The site posed a mixed chemical problem: a binder had to cover aromatic and aliphatic side chains on a β-sheet and its neighbouring helices while accommodating the charged groups among them. The target was a class IV adenylate cyclase from the DPANN group, possibly a single domain of it, and the binder was a 120-residue nanobody. All structures and binding changes were computed, and none was checked by experiment.

Target sequence: MAIETEAKIKINEKEFKNLIKILGKPVFFFQENIIYRLNNGMVRVREENGERIITFKGKRRKSKFKSRSEIEFKTDSGADTLRCFFESFGLSKPFIYSKRRANFNFGKCVVSLDILKGKDYFIEVEGKKENIEKCLKMLGLEKNKIEKRSYPEILQNINS

Starting nanobody: EVQLVESGGGLVQPGGSLRLSCAASGFTISDYDMAWFRQAPGKEREFVAESLSEDFGIYGASVVGRFTMSRDDSKNTVYLQMNSLRAEDTAVYYCAAFISYGWTPYKKYWGQGTLVTVSS

Predicted structure:
Amino acid sequence: MAIETEAKIKINEKEFKNLIKILGKPVFFFQENIIYRLNNGMVRVREENGERIITFKGKRRKSKFKSRSEIEFKTDSGADTLRCFFESFGLSKPFIYSKRRANFNFGKCVVSLDILKGKDYFIEVEGKKENIEKCLKMLGLEKNKIEKRSYPEILQNINS
Amino acid sequence: EVQLVESGGGLVQPGGSLRLSCAASGFTISDYDMAWFRQAPGKEREFVAESLSEDFGIYGASVVGRFTMSRDDSKNTVYLQMNSLRAEDTAVYYCAAFISYGWTPYKKYWGQGTLVTVSS
């Protein structure tokens, strides 16, 4: 079980275009995400690039950046099989969303440019805390507000 | 009834160009996310393009710089301009319409596809 630490920031279109100048030409891929909530975390079924990935994330730790334990593996099992599997545990009524992601290696971090519905742009910077801070400064985002909500939480509260 | 009808596929030589169209009926394309996907024989379906605004689109790795997606809201139609075509672009191209999130399985509508063959 590994610890994932990341900074998520909502950005506007101007910031998004400027970040592309810094990071280079993005190569976007499409992700489909199915989220089952647990008392102590969440389970995600993600489809991207022809692969299906199961992820467990534990409870959030209170910190400047989003940090939580994570278990992840790929599966060849079909979507209906996985749905039935989780329903057998009493996990039903998942939240489903899609996003478009482009990944970059930047400094000692993995940087992701994410696009949710319409023009909802986000950047995620993942790495060790001190490296995240350096990367945010280099990207001109050190003063931007850190978004602590997950994408499902954001999407359920977005009006417009 | 929701329908997506792709057209414009065909046989083209490497280096050539082709323009695909996807006419939508039963819904307004401005209410949905509109995208192109493709599937070559024996391969998984691959994201090709999505138009996010009049002047901004996103593209998959294999087509970026060569393909351009556009839309005409008055004709309820999206297009895919494919330039500098290569043999590896041979695939059935699908137009898709979907809503990006929800609590029930969100609806995705697919066209029947149009075959593009790039061959000498």

Numbering runs sequentially along each chain, not by an antibody scheme. Every edit was made in the binder, on the running best.

## Round 1: F56L

F56L replaced a CDR2 phenylalanine that rested against target Phe16. Per the model, the edit probably enhanced recognition, and it was carried forward. Leu56 lay against target Phe28 instead, and binder Leu52 and Ile58 gained contacts with target Arg100 and Phe29, respectively, while two contacts elsewhere lapsed. The smaller side chain may have let CDR2 settle more comfortably.

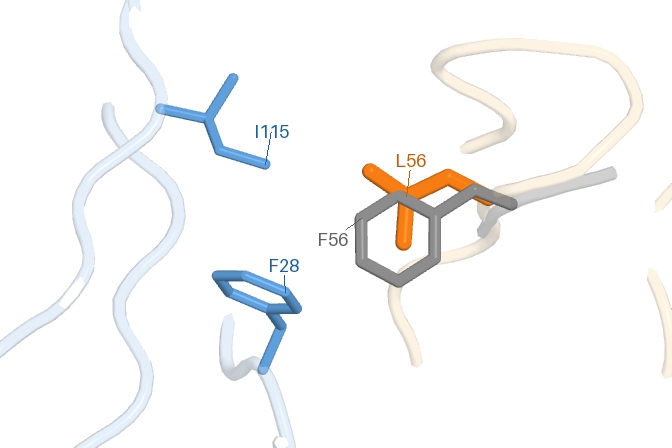
F56L near target Phe28 and Ile115, with the old binder laid onto the new pose, the old side chain gray, the new one orange and target residues blue. These views use one predicted model apiece and draw its polar contacts as dashes; the description keeps to bonds found in a majority of the models.

## Round 2: T104F

T104F altered a CDR3 threonine that touched target Pro94 and Ile96 and made a backbone hydrogen bond with Pro94. The variant was predicted to gain affinity and became the running best. Phe104 kept those interactions and also reached target Arg83. Its ring probably covered more of this largely nonpolar patch.

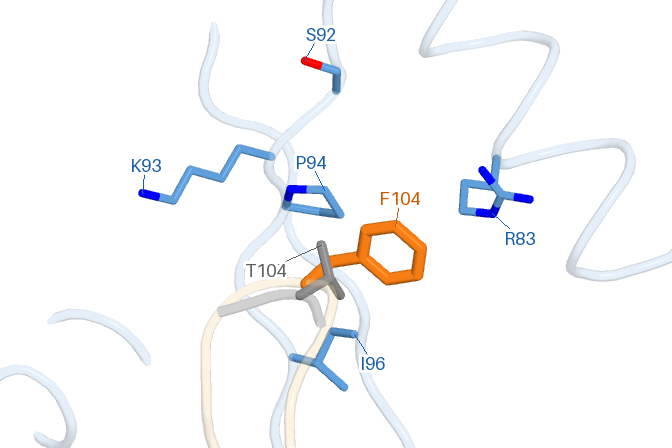
T104F with target Arg83, Pro94 and Ile96.

## Round 3: S100R

S100R changed a CDR3 serine whose backbone hydrogen-bonded to that of target Ser98. Were the binder to take on this edit, the expected result would be a large loss of binding. The backbone bond survived, but the arginine pressed against target Arg100 and Lys117, and binder Asp33 lost its salt bridge to target Arg100. Crowding, compounded by like charges, was the likely cause.

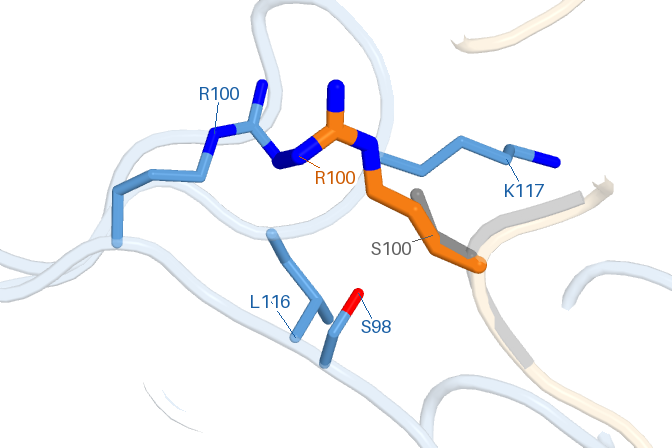
S100R with target Ser98, Arg100 and Lys117.

## Round 4: D33R

D33R reversed the charge of the CDR1 aspartate paired with target Arg100. In its presence, predicted binding appeared greatly diminished. The variant could not be placed reliably on the target, so its contacts were unknown. Exchanging a salt bridge for repulsion plausibly accounted for the loss.

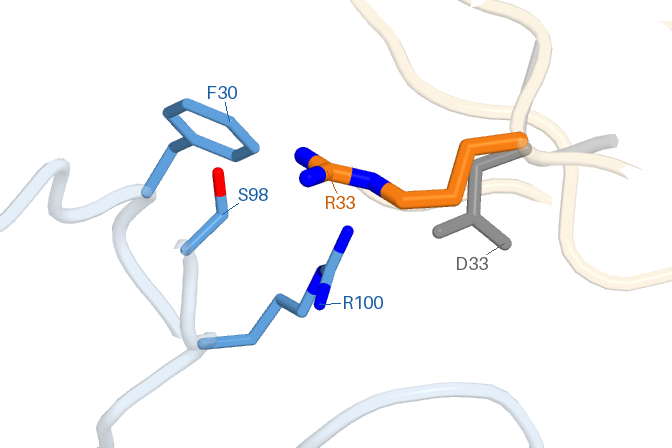
D33R laid onto the earlier design's pose, with target Phe30, Ser98 and Arg100.

## Round 5: Y59R

Y59R replaced a CDR2 tyrosine that only grazed target Phe28. Here the edit sharply lowered computed binding. Arg59 was equally peripheral, although binder Leu52 lost contact with target Arg100. These small changes did not explain so large an effect.

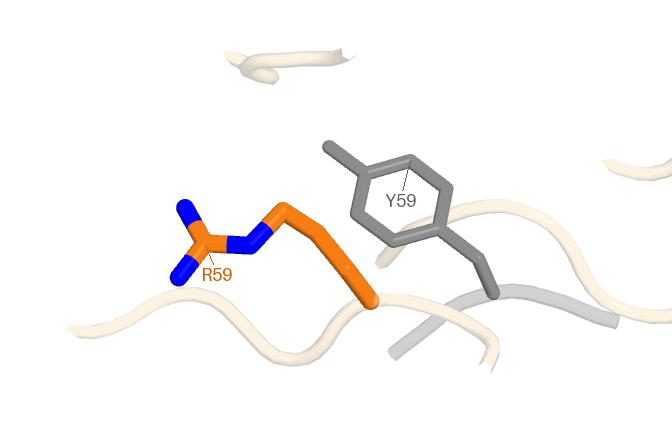
Y59R, with no target residue near enough to be drawn.

## Round 6: Y106V

Y106V shortened a CDR3 side chain lying against target Ile96. Compared with the running best, its predicted binding was judged about equivalent, and Tyr106 was retained. Valine still touched Ile96, suggesting that a modest hydrophobic group sufficed.

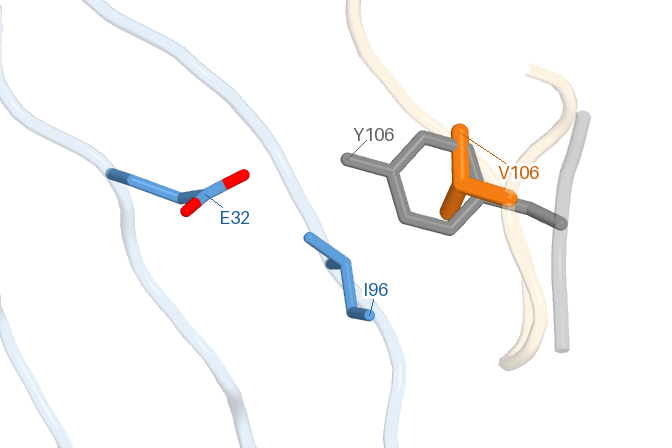
Y106V with target Glu32 and Ile96.

## Round 7: S100L

S100L put an uncharged side chain in place of the serine that was backbone-bonded to target Ser98. Per the model, it probably impaired recognition severely. Leucine kept the bond and added contact with target Lys117. Since leucine and arginine both fared badly, bulk seemed a better shared explanation than charge.

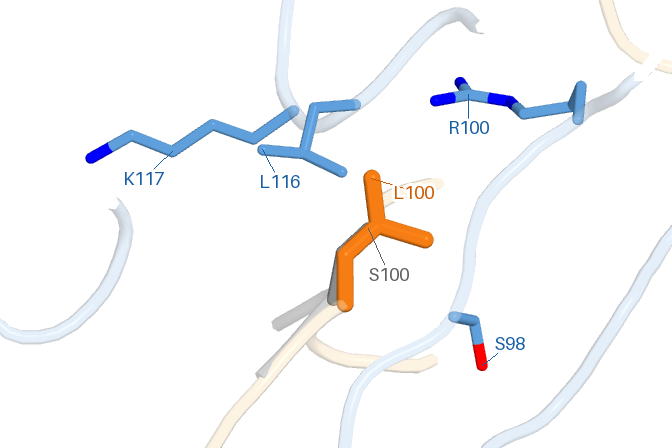
S100L with target Ser98, Arg100 and Lys117.

## Round 8: L52F

L52F enlarged a CDR2 residue that sat against target Arg100 and Ile115. The variant was predicted to lose affinity. Phe52 kept both partners, and binder Asp55 even gained a salt bridge to target Lys17. The contacts did not explain the decline, though the rigid ring may have fitted less well than leucine.

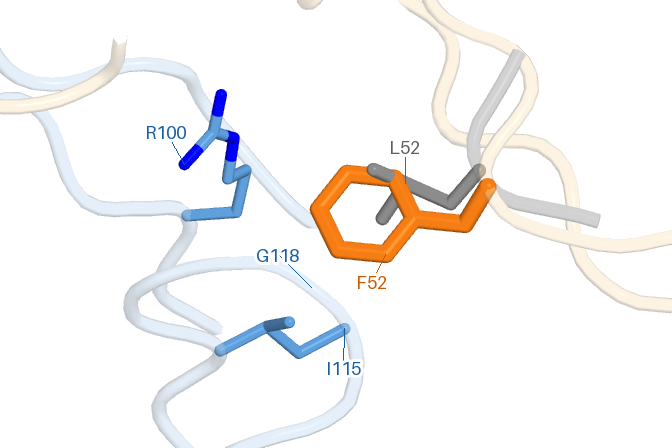
L52F with target Arg100, Ile115 and Gly118.

## Round 9: W103Y

W103Y replaced a CDR3 tryptophan that spanned target Lys93, Pro94, Phe95 and Gln156. Adopting it would, by the prediction, bring a loss of binding. Tyr103 still met Phe95 and hydrogen-bonded to Gln156, but no longer reached Lys93 or Pro94. The new bond apparently could not make up for the indole's broader coverage.

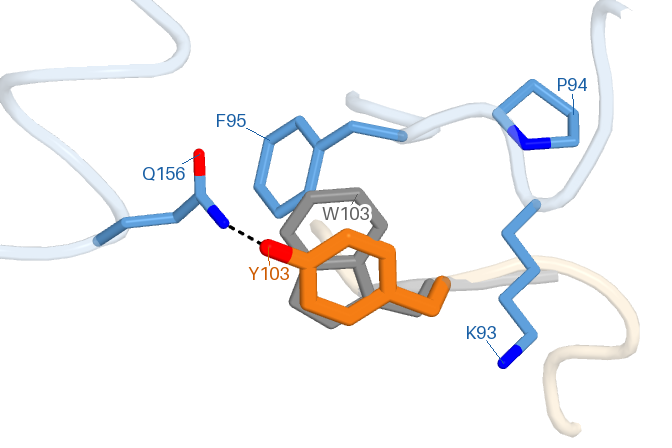
W103Y with target Lys93, Pro94, Phe95 and Gln156.

## Round 10: F98L

F98L removed a CDR3 aromatic ring that lay against target Phe30. With this edit present, modelled binding appeared diminished. Leu98 still touched Phe30, so the difference probably lay in the quality of packing, with two rings matching better than a ring and a branched chain.

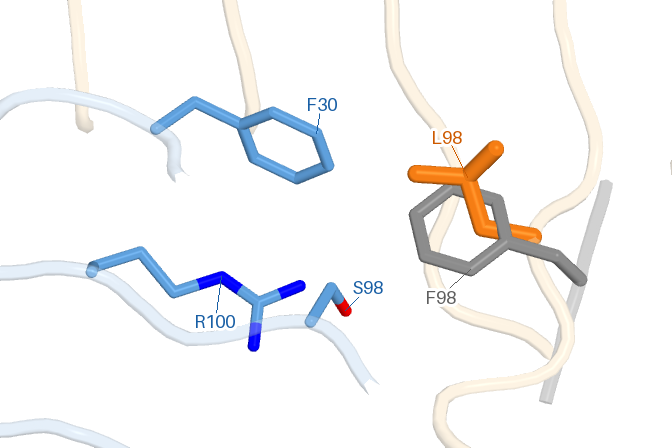
F98L with target Phe30, Ser98 and Arg100.

## Round 11: E50I

E50I replaced the CDR2 glutamate that formed the other salt bridge to target Arg100. Here the edit lowered predicted binding steeply. Ile50 lay against target Phe30 and Arg100, while binder Leu52 lost contact with that arginine and framework Glu44 lost its salt bridge to target Arg52. Nonpolar contact seemed a poor substitute for charge pairing.

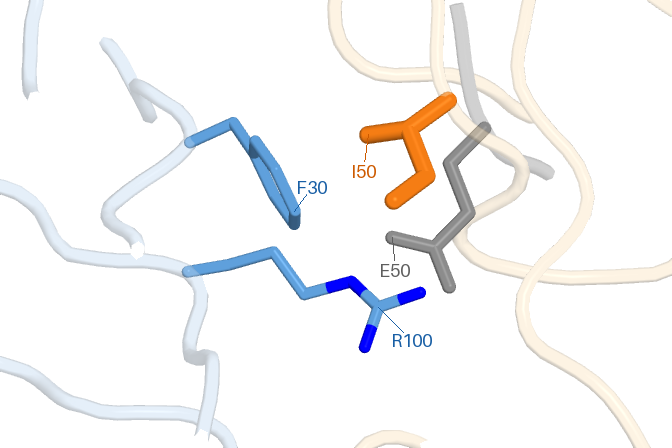
E50I with target Phe30 and Arg100.

## Round 12: I58A

I58A trimmed a CDR2 isoleucine that touched target Phe28 and Arg100. Set against the running best, its computed binding was judged better, and the edit was kept. Ala58 retained both partners. Binder Tyr59 gained a backbone hydrogen bond with target Phe28, and binder Leu56 reached target Phe16, although binder Leu52 left target Ile115. Removing bulk probably let the two backbones approach each other.

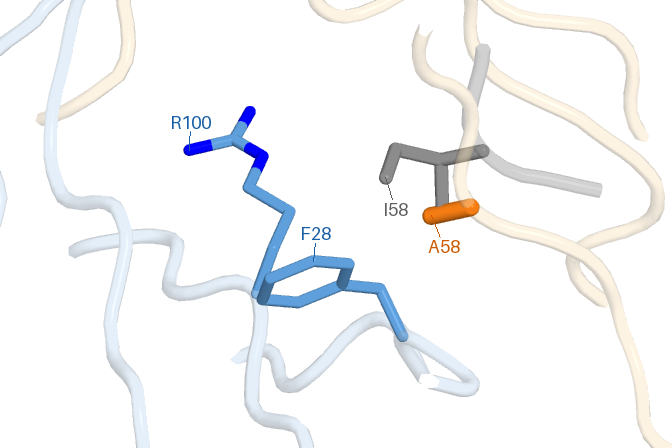
I58A with target Phe28 and Arg100.

## Round 13: Y59W

Y59W enlarged the tyrosine whose backbone now bonded to target Phe28. Per the model, recognition was probably much impaired. Trp59 preserved the bond, so the contacts again offered no explanation. Together with Y59R, this suggested that tyrosine might support the binder's own local structure.

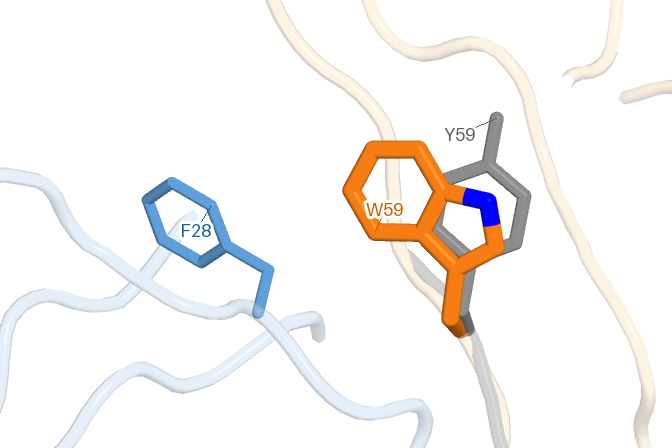
Y59W with target Phe28.

## Round 14: G102P

G102P changed a CDR3 glycine that made a backbone hydrogen bond with target Ile96. The variant was expected to lose much affinity. Pro102 lacked that bond and merely brushed target Leu155. Binder Ser100 also lost its bond to target Ser98, and binder Tyr101 left target Phe95 and Tyr97. Proline has no amide hydrogen and restricts the backbone, which probably disrupted the loop's pairing with the target strand.

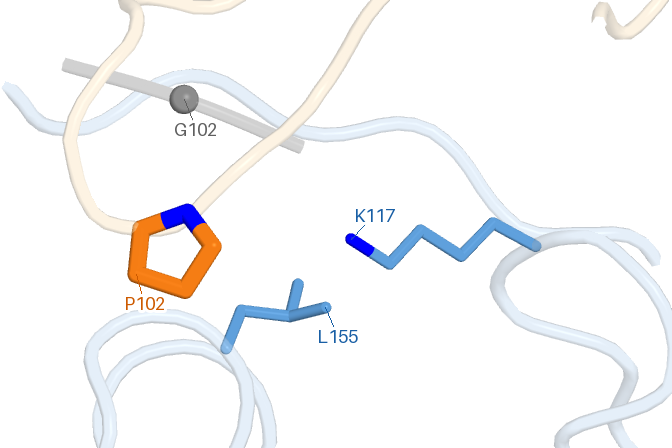
G102P near target Lys117 and Leu155, with the old binder laid onto the new pose.

## Round 15: Y101H

Y101H replaced a CDR3 tyrosine nestled among target Phe95, Tyr97, Lys117 and Leu155. Were the binder to take it on, essentially no change in binding would be expected, and Tyr101 stayed. His101 kept all four partners and added a hydrogen bond to target Asn159. Either ring appeared able to occupy this space.

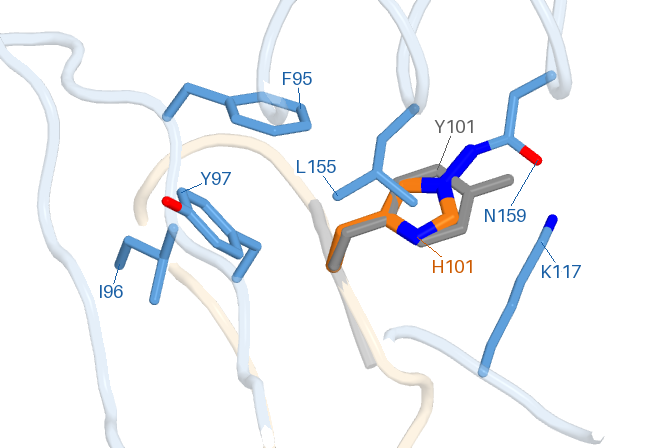
Y101H with target Phe95, Tyr97, Lys117, Leu155 and Asn159.

## Round 16: F104Y

F104Y added a hydroxyl to the ring covering target Arg83, Pro94 and Ile96. In its presence, predicted binding appeared largely unaffected, and Phe104 remained. Tyr104 kept the existing interactions and hydrogen-bonded to Arg83. The ring probably supplied the benefit, with the new bond doing little more than replacing bonds to water.

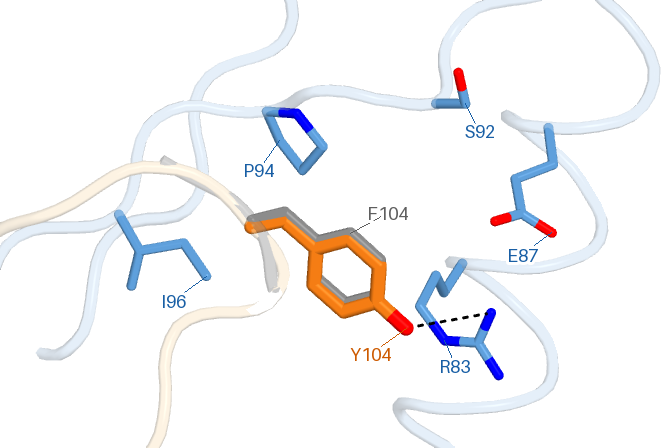
F104Y with target Arg83, Pro94 and Ile96.

## Round 17: S100G

S100G removed the side chain of the serine paired with the backbone of target Ser98. Here the edit kept computed binding roughly steady and was not adopted. The backbone bond persisted, and framework Phe37 regained a contact with target Phe30. Given the arginine and leucine results, the position seemed to need smallness rather than a hydroxyl.

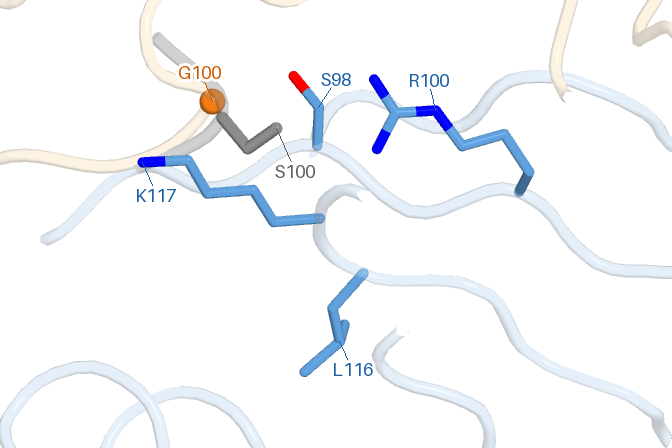
S100G with target Ser98, Arg100 and Lys117.

## Round 18: G102V

G102V placed a branched side chain on the glycine bonded to target Ile96. Relative to the running best, its predicted binding was judged worse. Val102 kept the backbone bond, and binder Tyr106 gained contact with target Glu32, but binder Trp103 lost target Lys93. Valine probably strained a conformation suited to glycine, though less severely than the bond-breaking proline.

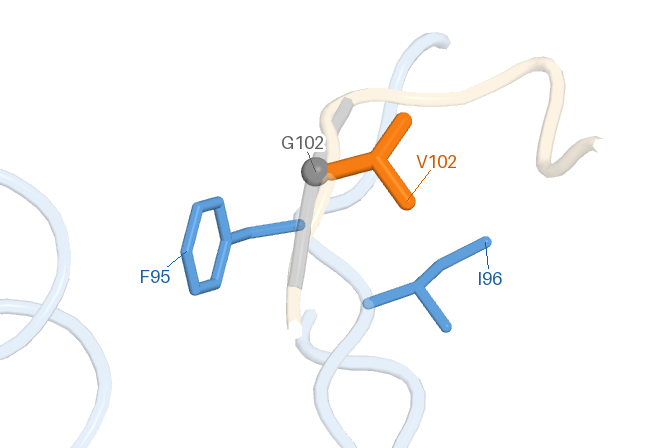
G102V with target Phe95 and Ile96.

## What the predictions favored

The best design overall carried F56L+T104F+I58A. It was predicted to bind far better than the starting nanobody, and its interface was modelled with confidence.

Final nanobody: EVQLVESGGGLVQPGGSLRLSCAASGFTISDYDMAWFRQAPGKEREFVAESLSEDLGAYGASVVGRFTMSRDDSKNTVYLQMNSLRAEDTAVYYCAAFISYGWFPYKKYWGQGTLVTVSS

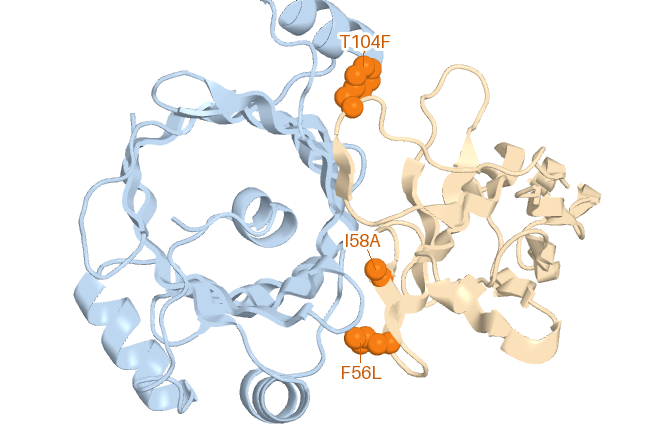
The final complex, with the target pale blue, the binder pale orange and side chains that differ from the start as orange spheres.

The predictions favored a CDR3 whose backbone paired with target Ser98, Ile96 and Pro94 through binder positions 100, 102 and 104. This worked best with serine or glycine at 100 and glycine at 102. Around that pairing, the binder's rings covered the target: Phe98 on target Phe30, tyrosine or histidine at 101 beside target Phe95 and Tyr97, Trp103 across target Lys93 to Phe95, and phenylalanine or tyrosine at 104 by target Arg83. Binder position 106 accepted either tyrosine or valine.

Target Arg100 called for two acidic partners, binder Asp33 and Glu50. Near target Phe28, the predictions favored the smaller hydrophobic options in CDR2, namely Leu52, Leu56 and Ala58, alongside an unchanged Tyr59. They disfavored losing either acid, adding bulk at binder positions 52, 100 or 102, shrinking the aromatics at 98 or 103, and above all interrupting the backbone pairing or bringing positive charge near target Arg100.